Q: One aspartate on a strand of the target, the Bacillota UPF0102 protein ESZ91_05785, meets both an arginine and a lysine of an antibody Fv.

Target: MRNSPQDLHKKILGEQGERLARKYLVKAGYKIVKTNYRTPAGEADIVAKEGATLVFIEVKTRTGDSYGSGADAVDGQKRRRYVKIAQFYLLREKISDTDVRFDVIEVQNGQIRHIISAFGA

Starting Fv: VH: QVQLVQSGAEVKKPGSSVKVSCKASGGDFILLRAHWVRQAPGQGLEYLGYILAIIDKTNYNEKFKGRVTITADKSTSTAYMELSSLRSEDTAVYYCARKAPESKYGYFDYWGQGTMVTVSS VL: DVVMTQSPLSLPVTLGQPASISCRSSQSLVDSDGDTSLYWFQQRPGQSPRRLIYKVSNRASGVPDRFSGSGSGTDFTLKISRVEAEDVGVYYCMQFIQNSATFGQGTKLEIK

A model of the two together, with the target as the first chain:
């Protein structure tokens, strides 16, 4: 079964957005550790380090003036999912002490908006 | 904004234990690492230890090792500090505090209101 | 362990005049990245501590620019350029270089 043209287009844009996000992060001094990190609780698009801080990053690719996805970046269910993804990573990698941060990167028309520490104040 | 809210004052007898709670509330904040500090009346600040709540990893000030237990409940964003074998010199205000997750140097950007623990016969 | 020593322990100041508080550590506070893990906190009467300065000289959000920090190695200073009535309280330096905090004894600032 082939995906619809709209499904394939969305996948290509998502992959382009993630490449731009990774390039941005490397230029900003981050070390990319994992991409498309999958766990039973869900997937983190990018796992990176900023110094000693482990950063779990969601990449959101937006087309035109579409609404919603950036504004709905964090809710209670999404926060719990990201916490579980981070727990899995720390336990599996046997990391005993590190700081953890959750960021969002929005990519729109080749432009990056990096929302550092998207959870909380 | 984000607040750290602690449980109410306690009066305890020597030899007993006390358990103080610290809950992160307001905003989208998740308590990932919690620190405990105490202050005896008219005295300075004394560090007790921390928990990395995401994986339940603790580190205690050696002075209190064996008497202090720090735990956390990630589902409620609540940390707990229990001090056993209480003596009169444990009379103090007990504070929780956090490290800002976006900064290596984020100690201690938020403090709880403090919990007075009085140990007397 | 790292010992933090403050002076003076009591600091009466005339309103509008400068104040200076010294903090000395028993060992270097420079970490493996070359940064110095030195903080200043203010505790007003009846309140929880409030962070003033992080990494020696960086003011925390909402802290007035009359507060400044300086120093290197083992010797550090907090300065208030013009003391205001709201500055009354106890000031603590702190280090966090070995997964444990150590505080200075505190300096009580009063308006005379």
């Amino acid at each position: 079964m082939r995906n619809s043209p709209q499904d394939l287009h969305k996948k290509i844009l998502g992959e382009q957005g993630e490449r731009l996000a990774r390039k941005y992060l490397v230029k900003a001094g981050y070390k990319i550790v994992k991409t498309n990190y999958r766990t039973p609780a869900g997937e983190a698009d990018i796992v990176a380090k900023e110094g000693a801080t482990l950063v779990f990053i969601e990449v959101k690719t937006r087309t035109g003036d579409s609404y919603g996805s950036g504004a709905d970046a964090v809710d209670g269910q999404k926060r719990r999912r990201y916490v579980k993804i981070a727990q899995f990573y720390l336990l599996r990698e046997k990391i005993s002490d590190t700081d953890v941060r959750f960021d969002v990167i929005e990519v729109q028309n080749g432009q990056i908006r990096h929302i550092i520490s998207a959870f909380g104040a | 904004q984000v607040q750290l809210v602690q449980s109410g004052a306690e009066v305890k007898k020597p030899g007993s234990s006390v358990k103080v709670s610290c809950k992160a509330s307001g905003g989208d904040f998740i308590l990932l690492r919690a620190h405990w500090v105490r202050q005896a009346p008219g005295q300075g600040l004394e560090y007790l230890g921390y928990i990395l709540a995401i994986i339940d990893k603790t580190n205690y000030n050696e002075k209190f090792k064996g008497r202090v237990t720090i735990t956390a409940d990630k589902s409620t964003s609540t940390a707990y500090m229990e001090l056993s074998s209480l003596r009169s010199e444990d009379t103090a205000v007990y504070y929780c505090a956090r490290k800002a997750p976006e900064s290596k140097y984020g100690y201690f950007d938020y403090w709880g209101q403090g919990t007075m623990v009085t140990v007397s016969s | 362990d790292v010992v933090m020593t403050q002076s003076p322990l009591s600091l009466p100041v005339t309103l509008g005049q400068p104040a200076s508080i010294s903090c000395r550590s028993s060992q270097s506070l420079v970490d493996s990245d070359g940064d110095t893990s030195l903080y200043w906190f203010q505790q007003r009467p009846g309140q929880s501590p409030r962070r003033l300065i992080y990494k020696v000289s960086n003011r925390a959000s909402g802290v007035p620019d009359r507060f400044s920090g300086s120093g290197s190695g083992t010797d550090f200073t907090l300065k208030i350029s013009r003391v205001e009535a709201e500055d009354v309280g106890v000031y603590y330096c702190m280090q966090f270089i070995q997964n444990s905090a150590t505080f200075g004894q505190g300096t009580k600032l009063e308006i005379k």

What holds them together?

A: Structures and binding changes here are computed, not measured. Numbering is sequential along each chain, with H: and L: marking the binder's heavy and light chains and target residues unprefixed. That aspartate, D99, forms salt bridges with H:R33 and H:K99. H:R33 and H:Y50 engage D97, while H:I54 and H:I55 lean against a helix.

Q: H:I30 grazes R79, and H:L52 brushes D97 and T98. What do H:I30M and H:L52T do to binding?

A: They greatly impair predicted binding. No reliable pose emerges, and neither mutation can be blamed alone.

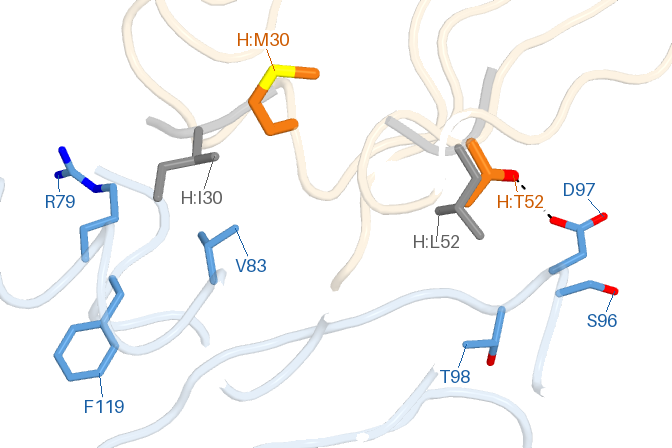
H:L52T and H:I30M near R79, D97 and T98, with old side chains gray, new ones orange and target residues blue. Dashes in these pictures mark polar contacts in a single prediction; the text counts only contacts that most of the models share.

Q: H:D28 forms a salt bridge with R79, while L:V30 and L:F96 lack steady target contacts. Would a variant with H:D28G, L:V30I and L:F96Y beat the parent sequence?

A: Yes, by a wide predicted margin, and it becomes the parent sequence. The pose shifts, H:G28 skims G120 and A121, and H:L31 settles against V100. Glycine may let the loop reseat, though the light-chain mutations could contribute.

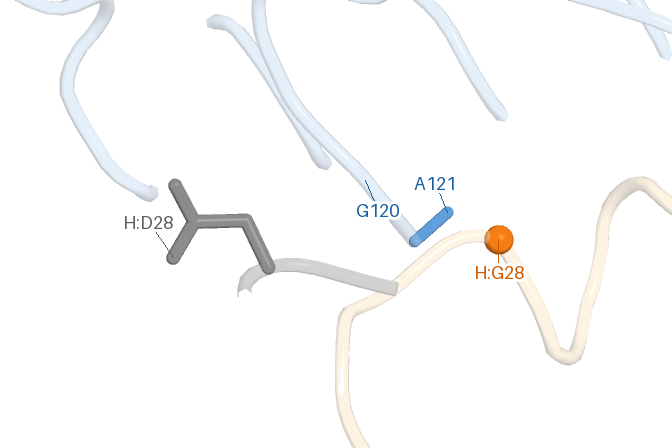
H:D28G near G120 and A121, with the old binder laid onto the new pose.

Q: H:T58 has no lasting contact with the target. Does H:T58A help or harm?

A: It harms predicted binding badly. Alanine makes no steady contact either, but the pose moves: H:L31 leaves V100 and F102, while H:F29 meets G120 and A121 and H:L32 meets F102. The effect seems indirect.

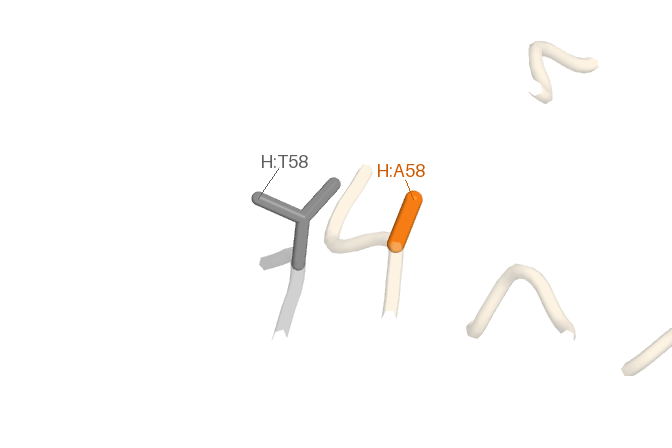
H:T58A, with no target residue close enough to draw.

Q: H:T58P, L:Y96F and L:S100R all replace residues without steady target contacts. Would they raise or lower binding?

A: Lower it, by the prediction. The replacements don't engage the target either, so contacts don't explain the drop.

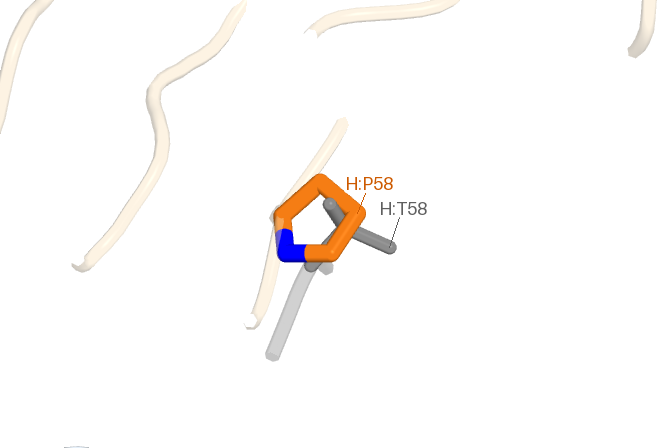
H:T58P, with no target residue in drawing range.

Q: H:G28 skims G120 and A121, H:R33 pairs with D99, and L:N99 grazes D97. What happens with H:G28Q, H:R33N and L:N99Y?

A: Modelled binding gets much weaker, with no dependable pose. Losing the positive charge beside D99 is a plausible cause, but it isn't isolated.

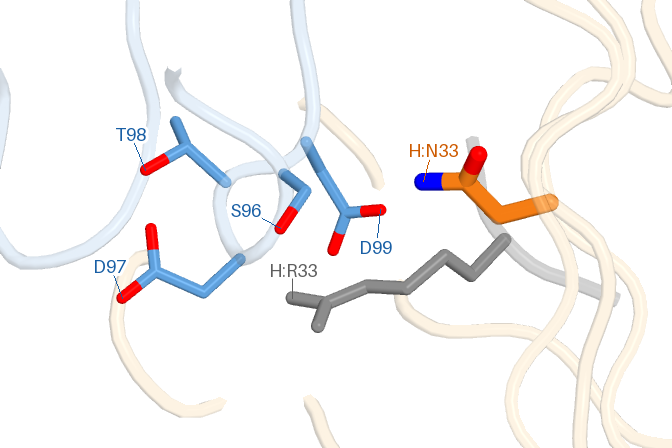
H:R33N laid onto the earlier pose, near D97, T98 and D99.

Q: H:L52 lightly touches T98, while H:Y105 and L:D33 have no regular target partner. Is the variant with H:L52D, H:Y105R and L:D33Y better, worse or the same?

A: Far worse in the prediction, and its placement is uncertain. An aspartate near the acidic D97 and D99 may be repelled, though all three mutations alter charge.

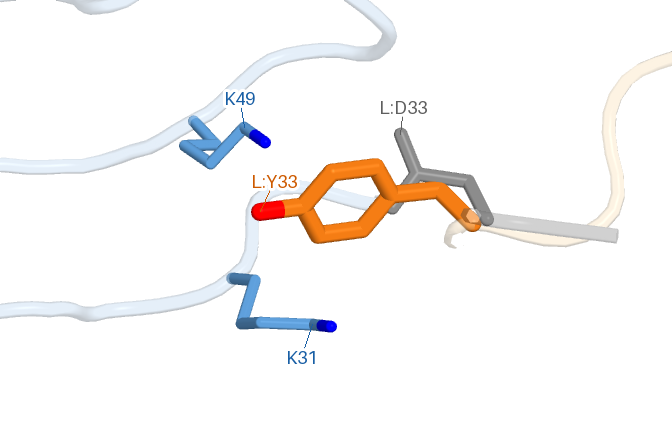
L:D33Y laid onto the earlier pose, near target K31 and K49.

Q: H:L32 lacks a steady contact, H:R33 holds D99, and H:P101 brushes R101. Explain what H:L32M, H:R33Q and H:P101W do.

A: They sharply impair computed binding, leaving no trustworthy pose. Glutamine cannot form the salt bridge, and tryptophan may crowd R101.

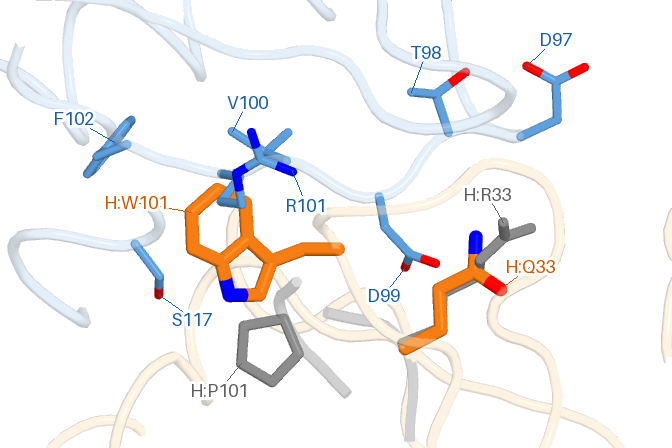
H:P101W and H:R33Q laid onto the earlier pose, near D99, V100 and R101.

Q: Neither H:T58 nor L:S32 steadily touches the target. Would H:T58A with L:S32D beat the parent sequence?

A: Probably not; it is predicted to fall far short. Neither new residue engages the target. This echoes H:T58A alone, but the contacts offer no reason.

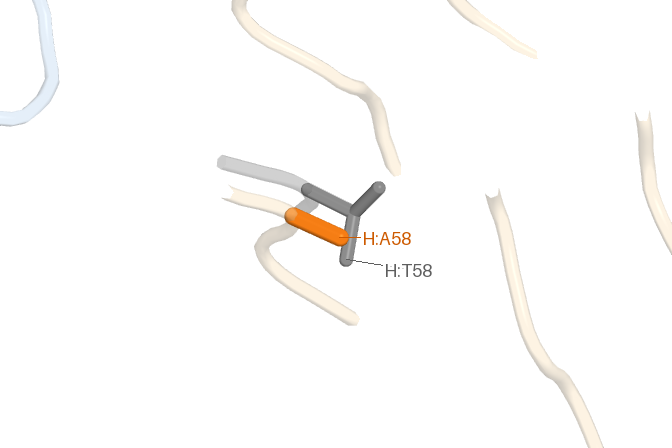
H:T58A, with no target residue near enough to show.

Q: H:L32 has no regular partner, H:R33 bridges to D99, and H:L52 grazes T98. Tell me plainly whether H:L32I, H:R33E and H:L52Q help or harm.

A: They harm predicted binding severely, and no convincing pose remains. Glutamate would face D99 with a like charge, probably turning attraction into repulsion, though the other mutations may share the blame.

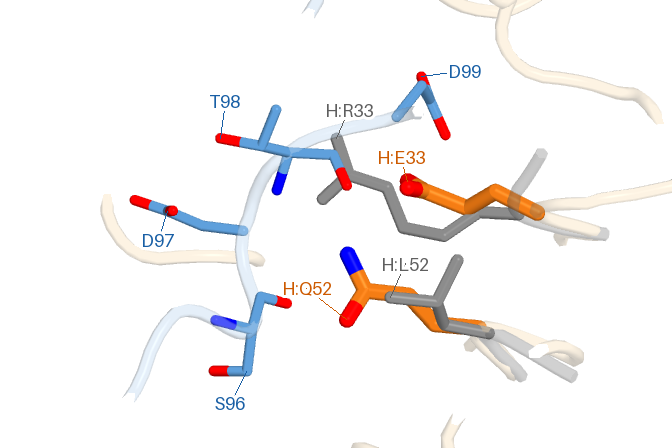
H:R33E and H:L52Q laid onto the earlier pose, near S96, D97, T98 and D99.

Q: H:K99 now rests against target D99. Would H:K99R raise or lower binding?

A: It is predicted to raise it, and joins the parent sequence. Arginine keeps that packing, forms a salt bridge with D99 and hydrogen-bonds to T53. H:R33 also settles against T98, and H:L52 against S96. In this setting, arginine's broad charged tip probably spans neighbors that lysine cannot reach together.

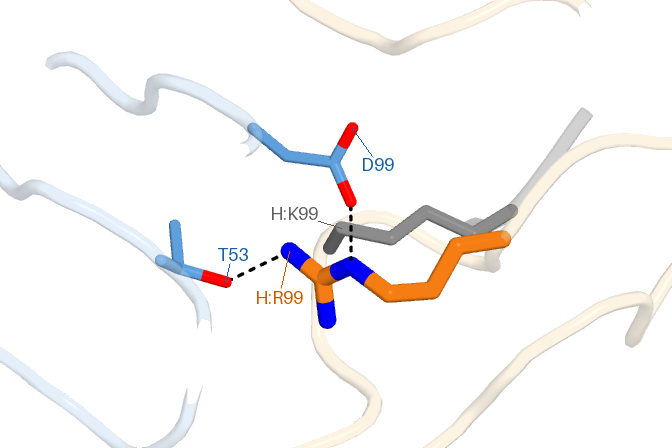
H:K99R beside T53 and D99.

Q: H:A34 and H:T58 make no lasting target contacts. What happens if we go with H:A34M and H:T58A?

A: Computed binding improves, and both are carried forward. Neither new residue engages the target, but H:I30 gains a backbone hydrogen bond with A121, and H:I54 reaches A86. Meanwhile H:I30 leaves V83, H:Y105 leaves G51, and H:R99 nears the like-charged R101. The loops may be adjusting indirectly. Since H:T58A hurt earlier, its effect seems to depend on its surroundings, perhaps H:M34 or H:R99.

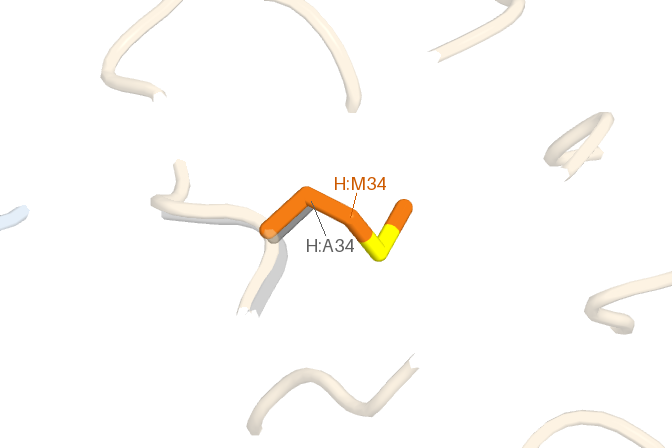
H:A34M, with no target residue close enough to show.

Q: H:L32 lies against D99, and H:R99 bonds to T53 and D99 while sitting near R101. Is the variant with H:L32F and H:R99K better, worse or the same?

A: About the same in the prediction, so the parent sequence stays. Lysine gives up T53 and D99 yet remains near R101, while phenylalanine covers both D99 and R101. Elsewhere, hydrogen bonds form with T98 and R101, H:I30 trades its A121 bond for packing against V83, and H:I54 leaves A86. Gains and losses may cancel.

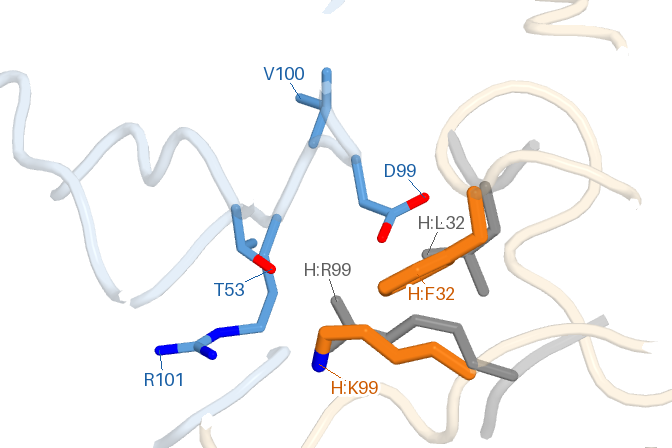
H:R99K and H:L32F near T53, D99, V100 and R101.

Q: H:F29 skims A121, while H:R33 leans on T98 and holds D99 by both backbone and salt bridge. What do H:F29L and H:R33S do to binding?

A: They strongly impair modelled binding. Leucine has no steady contact, and H:I54 slips off A86. Serine keeps the backbone bond and adds its own hydrogen bond to D99, but the salt bridge is gone. That suggests hydrogen bonding cannot replace the charge, though H:F29L may also matter.

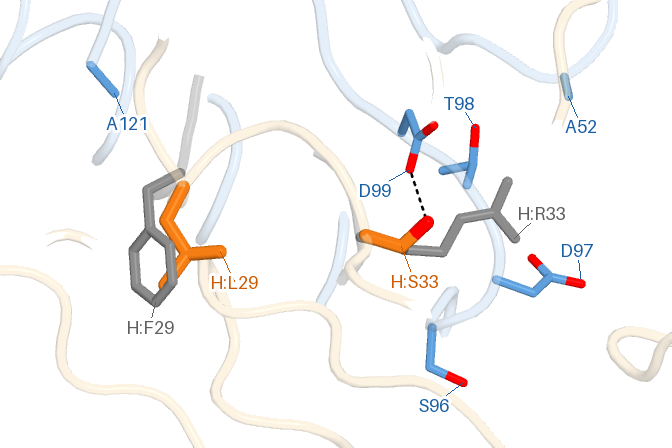
H:R33S and H:F29L near T98, D99 and A121.

Q: H:F29 grazes A121, H:L52 rests on S96, and H:I54 nestles against V83, A86 and Q87. Would H:F29R, H:L52W and H:I54R beat the parent sequence?

A: Probably not; predicted binding is far weaker, with no credible pose. Arginine may suit the largely nonpolar helix patch poorly, and tryptophan may be too bulky beside S96, but the causes can't be separated.

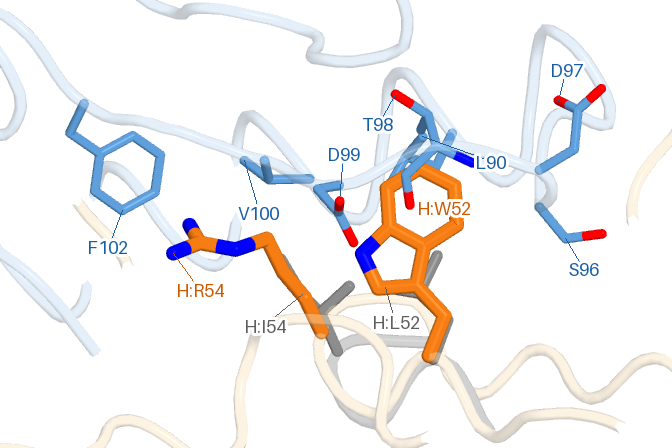
H:I54R and H:L52W laid onto the earlier pose, near L90, S96, V100 and F102.

Q: Which design comes out best overall?

A: The one carrying H:D28G, H:A34M, H:T58A, H:K99R, L:V30I and L:F96Y. It is predicted to bind far better than the starting Fv, with a confidently modelled interface.

Final Fv: VH: QVQLVQSGAEVKKPGSSVKVSCKASGGGFILLRMHWVRQAPGQGLEYLGYILAIIDKANYNEKFKGRVTITADKSTSTAYMELSSLRSEDTAVYYCARRAPESKYGYFDYWGQGTMVTVSS VL: DVVMTQSPLSLPVTLGQPASISCRSSQSLIDSDGDTSLYWFQQRPGQSPRRLIYKVSNRASGVPDRFSGSGSGTDFTLKISRVEAEDVGVYYCMQYIQNSATFGQGTKLEIK

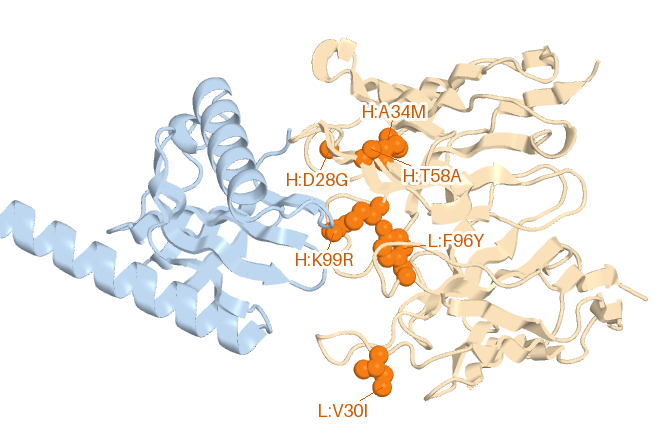
The whole final complex, with the target pale blue, the binder pale orange and side chains that differ from the start as orange spheres.

Q: What does this target want from a binder?

A: The predictions favor positive charge around D99, supplied by H:R33 and H:R99, with H:K104 pairing with E50. Arginine is preferred at H:99, although lysine keeps pace when accompanied by H:L32F. Every variant replacing H:R33 fares far worse, though each carries other mutations too.

They also favor medium-sized nonpolar side chains. H:L31 lies against V100 and F102, and H:I54 and H:I55 cover the helix from V83 to L91, while backbone hydrogen bonds tie H:I30 to A121 and H:L31 to V100.

The predictions argue against neutral or acidic residues at H:33, polar or bulky replacements for H:L52, and arginine at H:54, all on evidence from combined mutations. Positions without target contacts deserve care as well: H:T58A alone shifts the pose and weakens predicted binding, yet it belongs to the best design.